Binder edits against a Bacillales ABM domain-containing protein

An arginine projects from a strand of the target, an ABM domain-containing protein from Bacillales, placing a positive charge beside a hydrophobic patch. Nearby helices complete the site for a 78-residue minibinder. Nothing here has been assayed: all structures and effects on binding are a model's predictions.

Target sequence: MFVQMRKMTIAEGNSDKVVERFSKPGIIEEQEGFVDLTVMVKKVRRGEEEVIIQIRWESEQYWKRWEKSDAHIAGHKANLGKPKPEYIISSESGLYEVAAVKGPAK

Starting binder: MSKELKELLALLEEKGLEYPAKVFKVIDEAGLLDIPAVRKFRKALKAAKTEDEIEEVENQMREYFYQTYGDEFLIGNQ

This is the structural model for those sequences.
């Protein structure tokens, strides 16, 4: 199992915009080998906010197939050359192989 | 298509690098092929000799585009 992760630092009061955008039904969940997409919002009182987008794939090969798919490349075409939304302060990535999963006890 | 792009695509296809080839076509269509960051990635991919070096350049390209143009790339065009 393979995971692509983005951790986004979001201007105060704007995490709902990120949650809405990444929780909508779309084309990524139709892709072969897609497992799920999780949107996590860090619990903070005030100031900058944090959202994690975690995308699980059955294997790295399925993630690579998605990346070169017409649907994904169309996203590059739609967004290249345009400024990122002002409420996204910064972000960072991780690519992970899932080494272990513990399920609930019997 | 410019001579520079044709030569780059031929190299990428010879190396079996389908994803970068598709991305550079879109970069060229957006008029961004010659910006400093993209020229750096073109040079780095040309010089890369191992699969690990290639993947590192691809990761750097991906991170640059997220930081510069936003995270919408993550989920494609919806």
């Amino acid at each position: 199992m393979f995971v692509q992760m983005r951790k986004m630092t979001i201007a105060e009061g704007n995490s709902d915009k990120v949650v809405e955008r990444f929780s909508k039904p779309g084309i990524i969940e139709e892709q072969e080998g897609f497992v799920d997409l999780t949107v996590m919002v860090k619990k903070v009182r005030r100031g900058e906010e944090e959202v994690i987008i975690q995308i699980r794939w059955e294997s790295e090969q399925y993630w690579k197939r998605w990346e070169k798919s017409d649907a994904h490349i169309a996203g590059h075409k739609a967004n290249l050359g345009k400024p990122k939304p002002e409420y996204i302060i910064s972000s960072e990535s991780g690519l992970y192989e899932v080494a272990a999963v513990k399920g609930p006890a019997k | 298509m410019s001579k520079e792009l044709k030569e780059l695509l031929a190299l990428l296809e010879e190396k079996g690098l389908e994803y970068p080839a598709k991305v550079f076509k879109v970069i060229d269509e957006a008029g961004l092929l010659d910006i400093p960051a993209v020229r750096k990635f073109r040079k780095a991919l040309k010089a890369a000799k191992t699969e690990d070096e290639i993947e590192e350049v691809e990761n750097q390209m991906r991170e640059y585009f997220y930081q510069t143009y936003g995270d919408e790339f993550l989920i494609g065009n919806q």

Every edit is to the binder, and each mutant is compared with the running best, initially this starting design.

1. Should the F24→L mutant bind worse than the running best? Result: No, it is predicted to bind better, and the edit is kept. Neither side chain at this helix 2 position holds a steady target contact. Binder V23 and F65 newly meet target H76, so the smaller leucine may help indirectly by letting the helices settle differently.

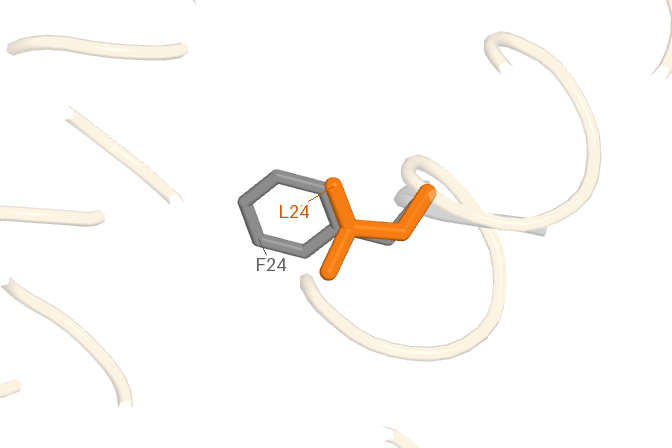
F24→L, with the old side chain gray and the new one orange; target residues, blue in close-ups, are too distant to appear here. Here and below, any dashes link polar atoms that lie close in one sampled model; the text counts only contacts that most of the models share.

2. How does F73→L with Q78→Y rate? Result: Very harmful, by prediction. Binder Y78 reaches target F22, I28, L37 and I55, but the binder shifts, and position 73 leaves target H72, G75 and H76. The new hydrophobic contacts apparently cannot compensate for the rearrangement.

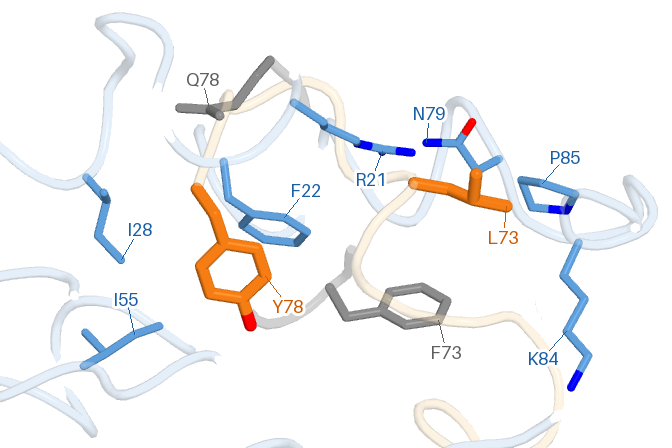
F73→L and Q78→Y near target F22, I28, I55 and N79, with the old binder laid onto the new pose.

3. Does V26→Q with E51→W enhance affinity, reduce it or leave it unchanged? Result: Predicted affinity falls sharply, and the model cannot place the binder reliably. Binder V26 normally rests against target H76, K77 and L80, which may suit a polar glutamine poorly. The bulky tryptophan could also be responsible.

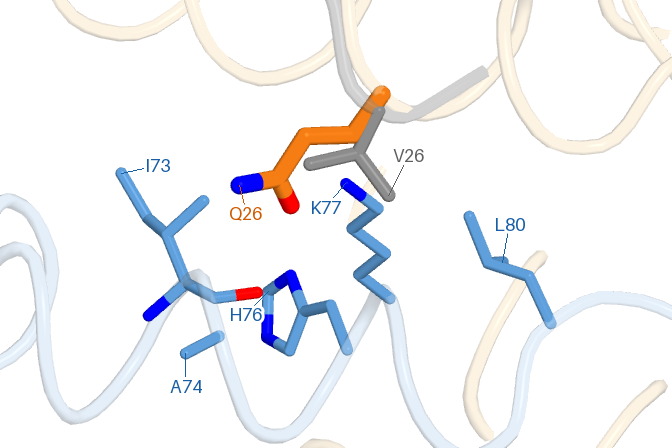
V26→Q beside target H76, K77 and L80.

4. Should K22→Y with L74→A weaken binding? Result: Yes, greatly, according to the model, which finds no dependable arrangement. In the running best, binder K22 bonds to target D70 and the K68 backbone, while binder L74 nestles among target Q4, R6, F22, I53 and I55. Tyrosine lacks the charge and alanine probably leaves a cavity, though their effects cannot be separated.

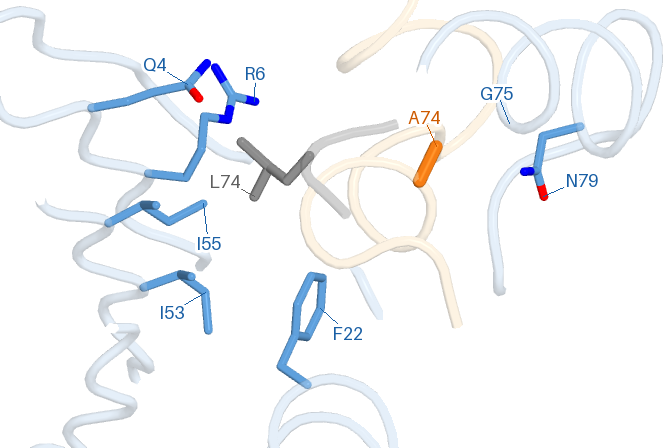
L74→A laid onto the earlier pose, among target Q4, R6, F22, I53 and I55.

5. How does Y69→L with F73→L rate? Result: Harmful, by prediction. Both leucines still touch the target, but binder E55 loses its salt bridge to target K64, and binder E63 its hydrogen bond to target S93. Replacing the rings may loosen the seating of helix 4.

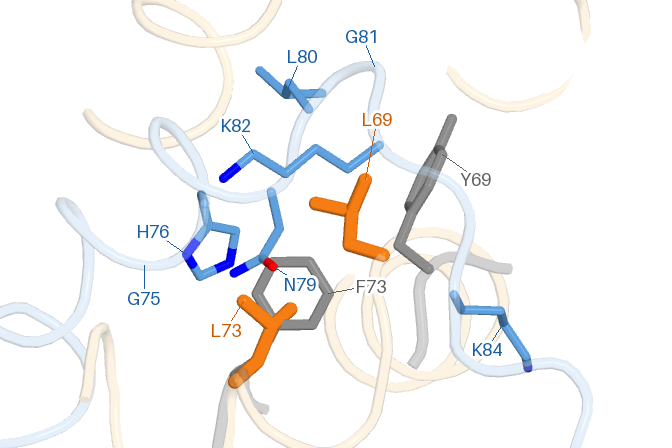
Y69→L and F73→L beside target G75, H76, N79 and L80.

6. Is R62→Y affinity-enhancing, reducing or neutral? Result: Strongly reducing in the model, with the binder's placement uncertain. From helix 4, binder R62 lies against target W63 and forms a salt bridge with target E67. Tyrosine offers a packing surface but no positive charge, a likely reason for the drop.

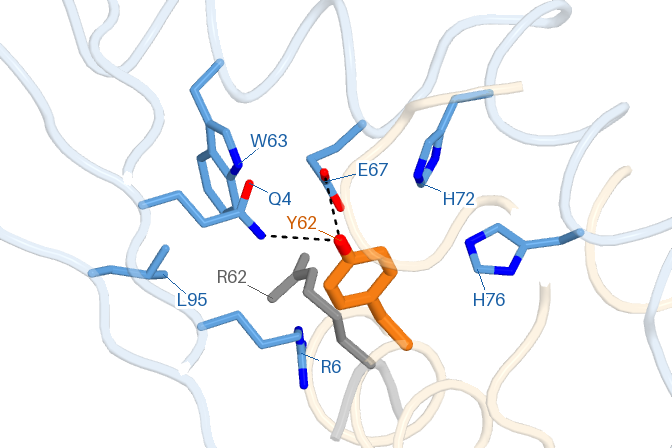
R62→Y near target W63, E67 and H72.

7. Should K22→M with T68→G bind worse than the running best? Result: Yes, it is predicted to be far worse. Methionine still meets target K68 and I73 but loses lysine's hydrogen bond and salt bridge, and the binder moves. Glycine may also destabilise helix 4, so neither edit takes sole blame.

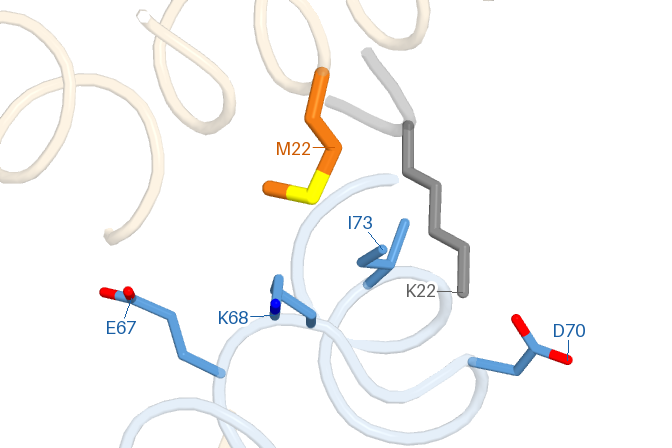
K22→M beside target K68, D70 and I73.

8. How does E63→W rate? Result: Very harmful to predicted binding. Tryptophan leans on target S93, giving up glutamate's hydrogen bond there and its salt bridge to target R6. Binder L74 also loses target Q4 and I53. Bulk seems a poor substitute for polar pairing on these strands.

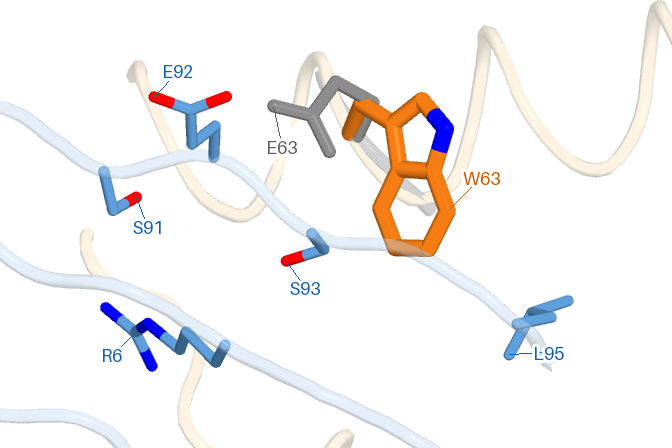
E63→W near target R6 and S93.

9. Where does E63→F with D71→N fall: enhancing, reducing or neutral? Result: It greatly reduces predicted affinity. Both original acids pair with target R6. Binder F63 instead touches target S93, and binder N71 hydrogen-bonds to target H76, so leaving the arginine without these partners is a plausible cause.

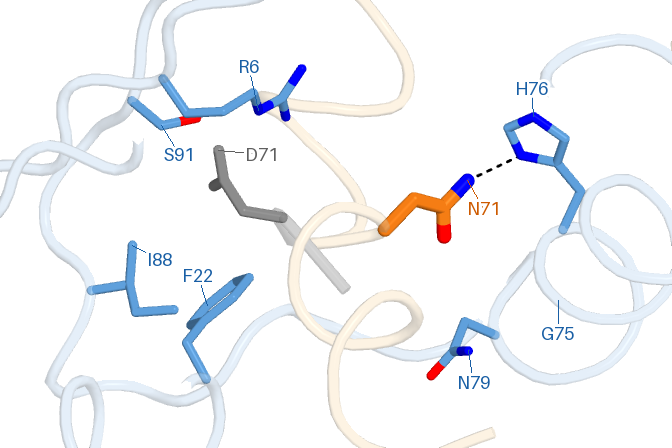
D71→N near target R6, H76 and S91.

10. Should E13→D with I27→V weaken binding? Result: No, binding is predicted to improve, and both edits join the running best. Binder V27 settles against target L80, which isoleucine only grazes, while binder position 13 has no lasting target contact before or after. The closer fit may help, but neither edit is tested alone.

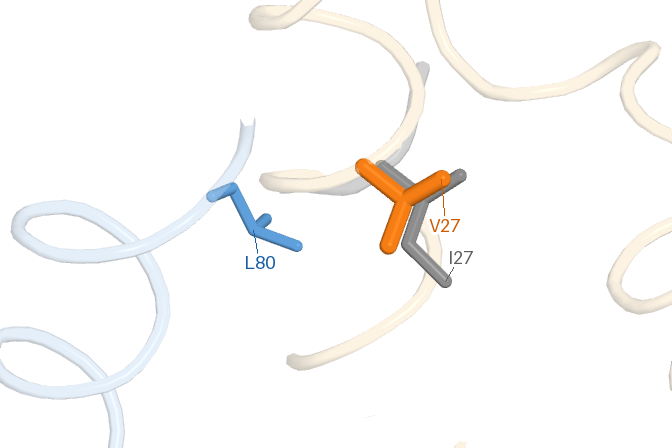
I27→V beside target L80.

11. How does Y69→F with L74→F rate? Result: Harmful, the model predicts. Binder position 69 keeps its contacts, but F74 leaves the patch around target I53 and I55 for H72 and G75. Binder E72 also loses its salt bridge to target R21. The ring probably fits leucine's space poorly.

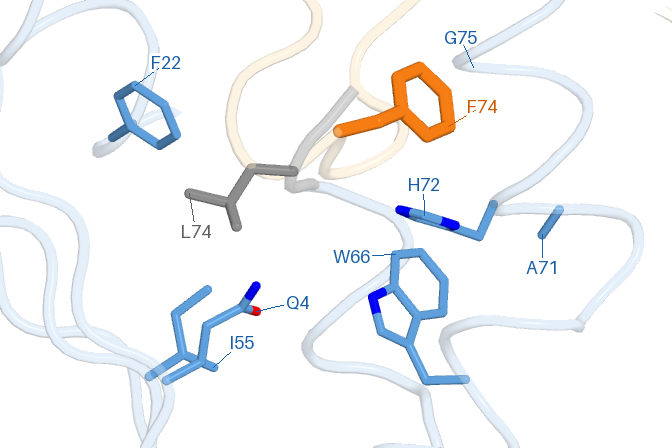
L74→F among target F22, I55, H72 and G75.

12. Is E63→Q affinity-enhancing, reducing or neutral? Result: Reducing, by prediction. Glutamine is close to glutamate in size and hydrogen-bonds to target R6 and the S91 backbone, but cannot form a salt bridge. This suggests that the charge itself matters.

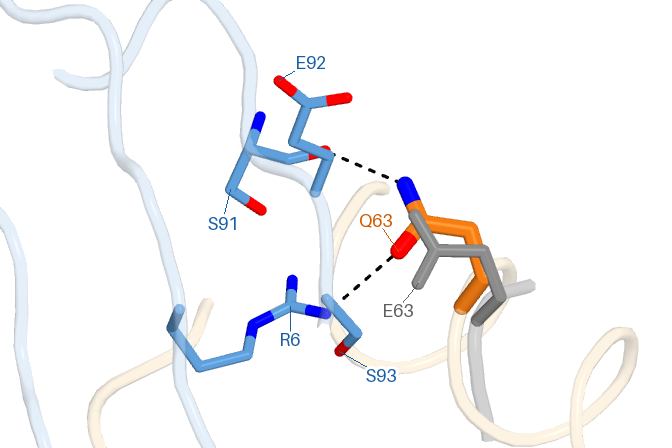
E63→Q near target R6, S91 and S93.

13. Should T68→S with F73→V bind worse? Result: No, the prediction is about the same, and the running best stays. Binder position 68 still only brushes the target. Binder V73 keeps the backbone hydrogen bond to target H72 and contact with G75 and H76, so a ring appears dispensable here.

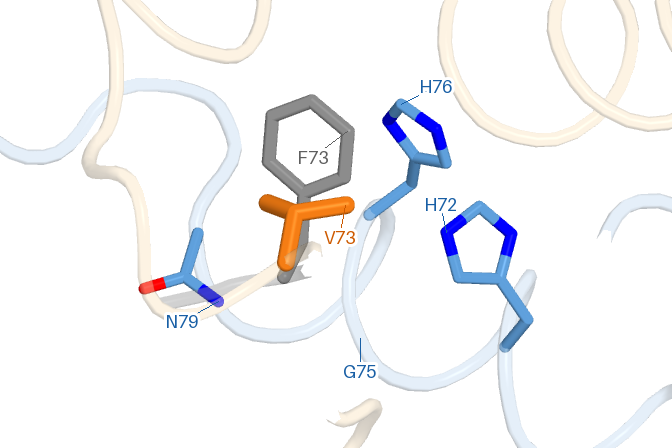
F73→V beside target H72, G75, H76 and N79.

14. How does F73→S with I75→N rate? Result: Harmful to modelled binding. Binder S73 hydrogen-bonds to target H76 but loses the backbone bond to H72, while binder N75 gains backbone bonds to target I27 and I28. These polar gains may not repay the loss of hydrophobic side chains.

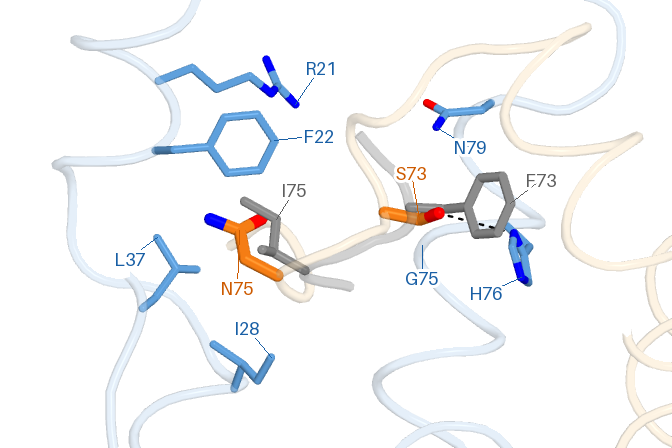
F73→S and I75→N near target F22, I28, G75 and H76.

15. Does E55→D enhance affinity, reduce it or leave it unchanged? Result: It is predicted to be about neutral and is not kept. The shorter acid gives up a salt bridge to target K64 but also escapes the like charge of target E60. The effects may cancel.

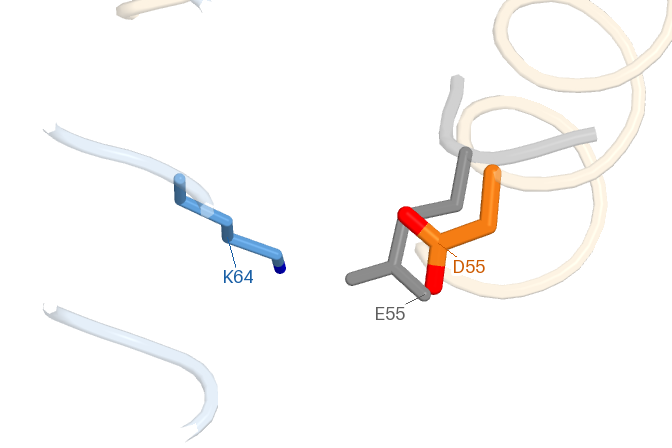
E55→D beside target K64.

16. Should R62→E with E63→D weaken binding? Result: Yes, severely in the model, which yields no trustworthy placement. An acid replaces the partner of target E67, inviting repulsion, and the shorter binder D63 may struggle to reach target R6.

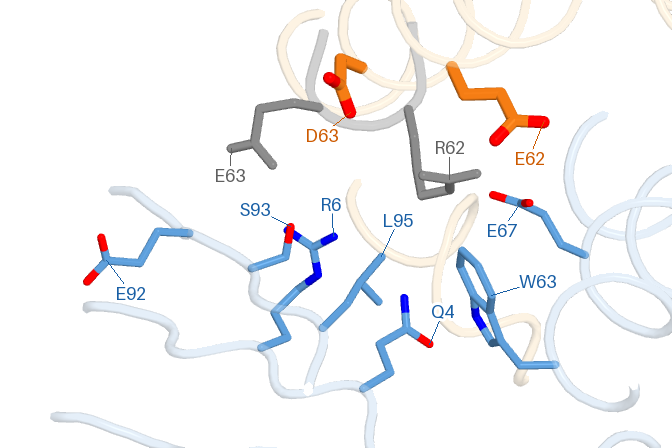
R62→E and E63→D near target R6, W63, E67 and S93.

17. How does Y19→T with L74→F rate? Result: Very harmful, by prediction. Binder T19 lacks tyrosine's contacts with target I73 and H76, binder F74 merely skims target Q4 and R6, and the binder shifts. Phenylalanine again seems unable to take leucine's place, though either edit could contribute.

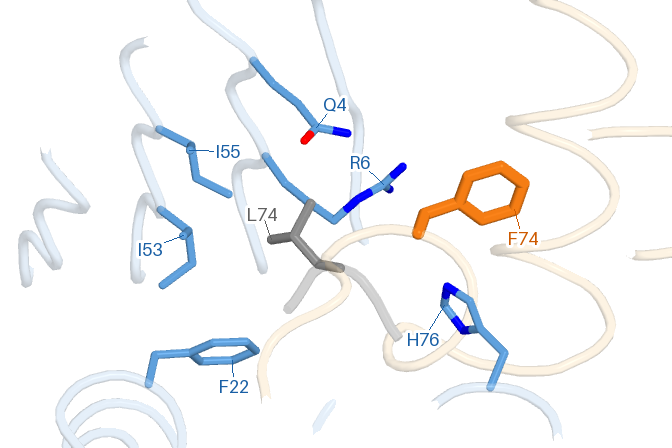
L74→F near target Q4, R6, F22, I53 and I55.

18. Is R62→E alone affinity-enhancing, reducing or neutral? Result: Strongly reducing, as computed. Glutamate finds a hydrogen bond to target H76 but faces the like charge of target E67, and binder E18 loses its salt bridge to target K68. Since this edit suffices for a large drop, mutant 16 says little about E63→D.

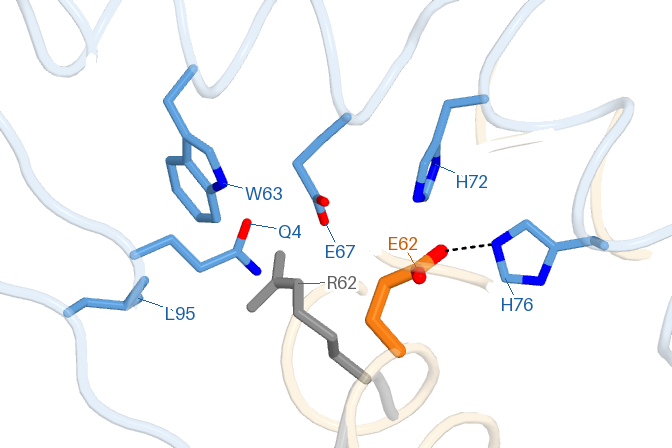
R62→E near target W63, E67 and H76.

19. Should F65→D with D71→E bind worse than the running best? Result: No, it is predicted to bind better, and both edits are kept. Binder D65 gives up phenylalanine's contacts with target H76 and L80, while binder E71 retains target R6, M8 and S91. Binder Y19 newly meets target H72, but other contacts disappear, and the changes do not clearly explain the gain.

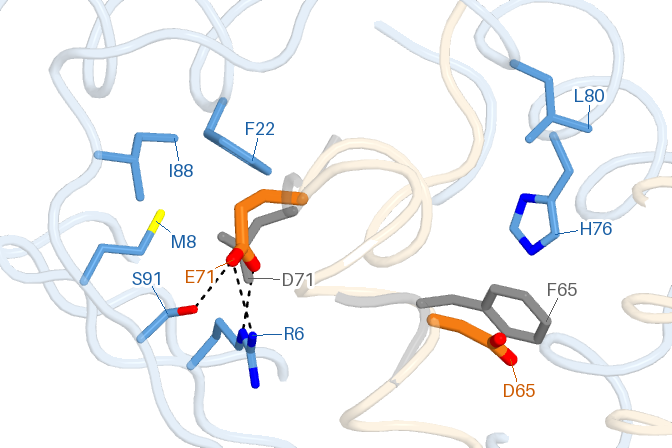
F65→D and D71→E near target R6, M8, H76, L80 and S91.

The overall best carries E13→D, F24→L, I27→V, F65→D and D71→E. It is predicted to bind far better than the start, with a confidently modelled interface.

Final binder: MSKELKELLALLDEKGLEYPAKVLKVVDEAGLLDIPAVRKFRKALKAAKTEDEIEEVENQMREYDYQTYGEEFLIGNQ

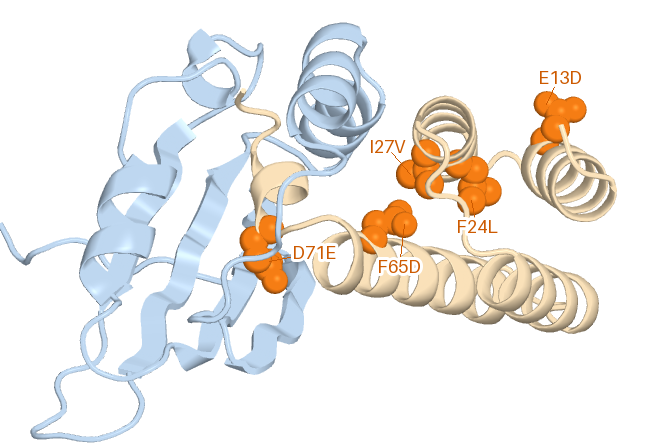
The final complex, with the target pale blue, the binder pale orange and side chains that differ from the start as orange spheres.

What does this target want from a binder? The predictions favor matched charges: arginine at binder position 62 for target E67, and acids at 63 and 71 for target R6. They also favor leucine at binder 74 against target I53 and I55, hydrophobic side chains at 26, 73 and 75, and keeping binder Y19 and K22 along the target helix, although that evidence comes from paired edits. The gains come with smaller hydrophobic residues at binder 24 and 27 and with the D65 and E71 pair, all of which leave the central salt bridges in place. The predictions argue against removing or reversing the charge at binder 62, neutralising 63, or putting alanine or phenylalanine at 74.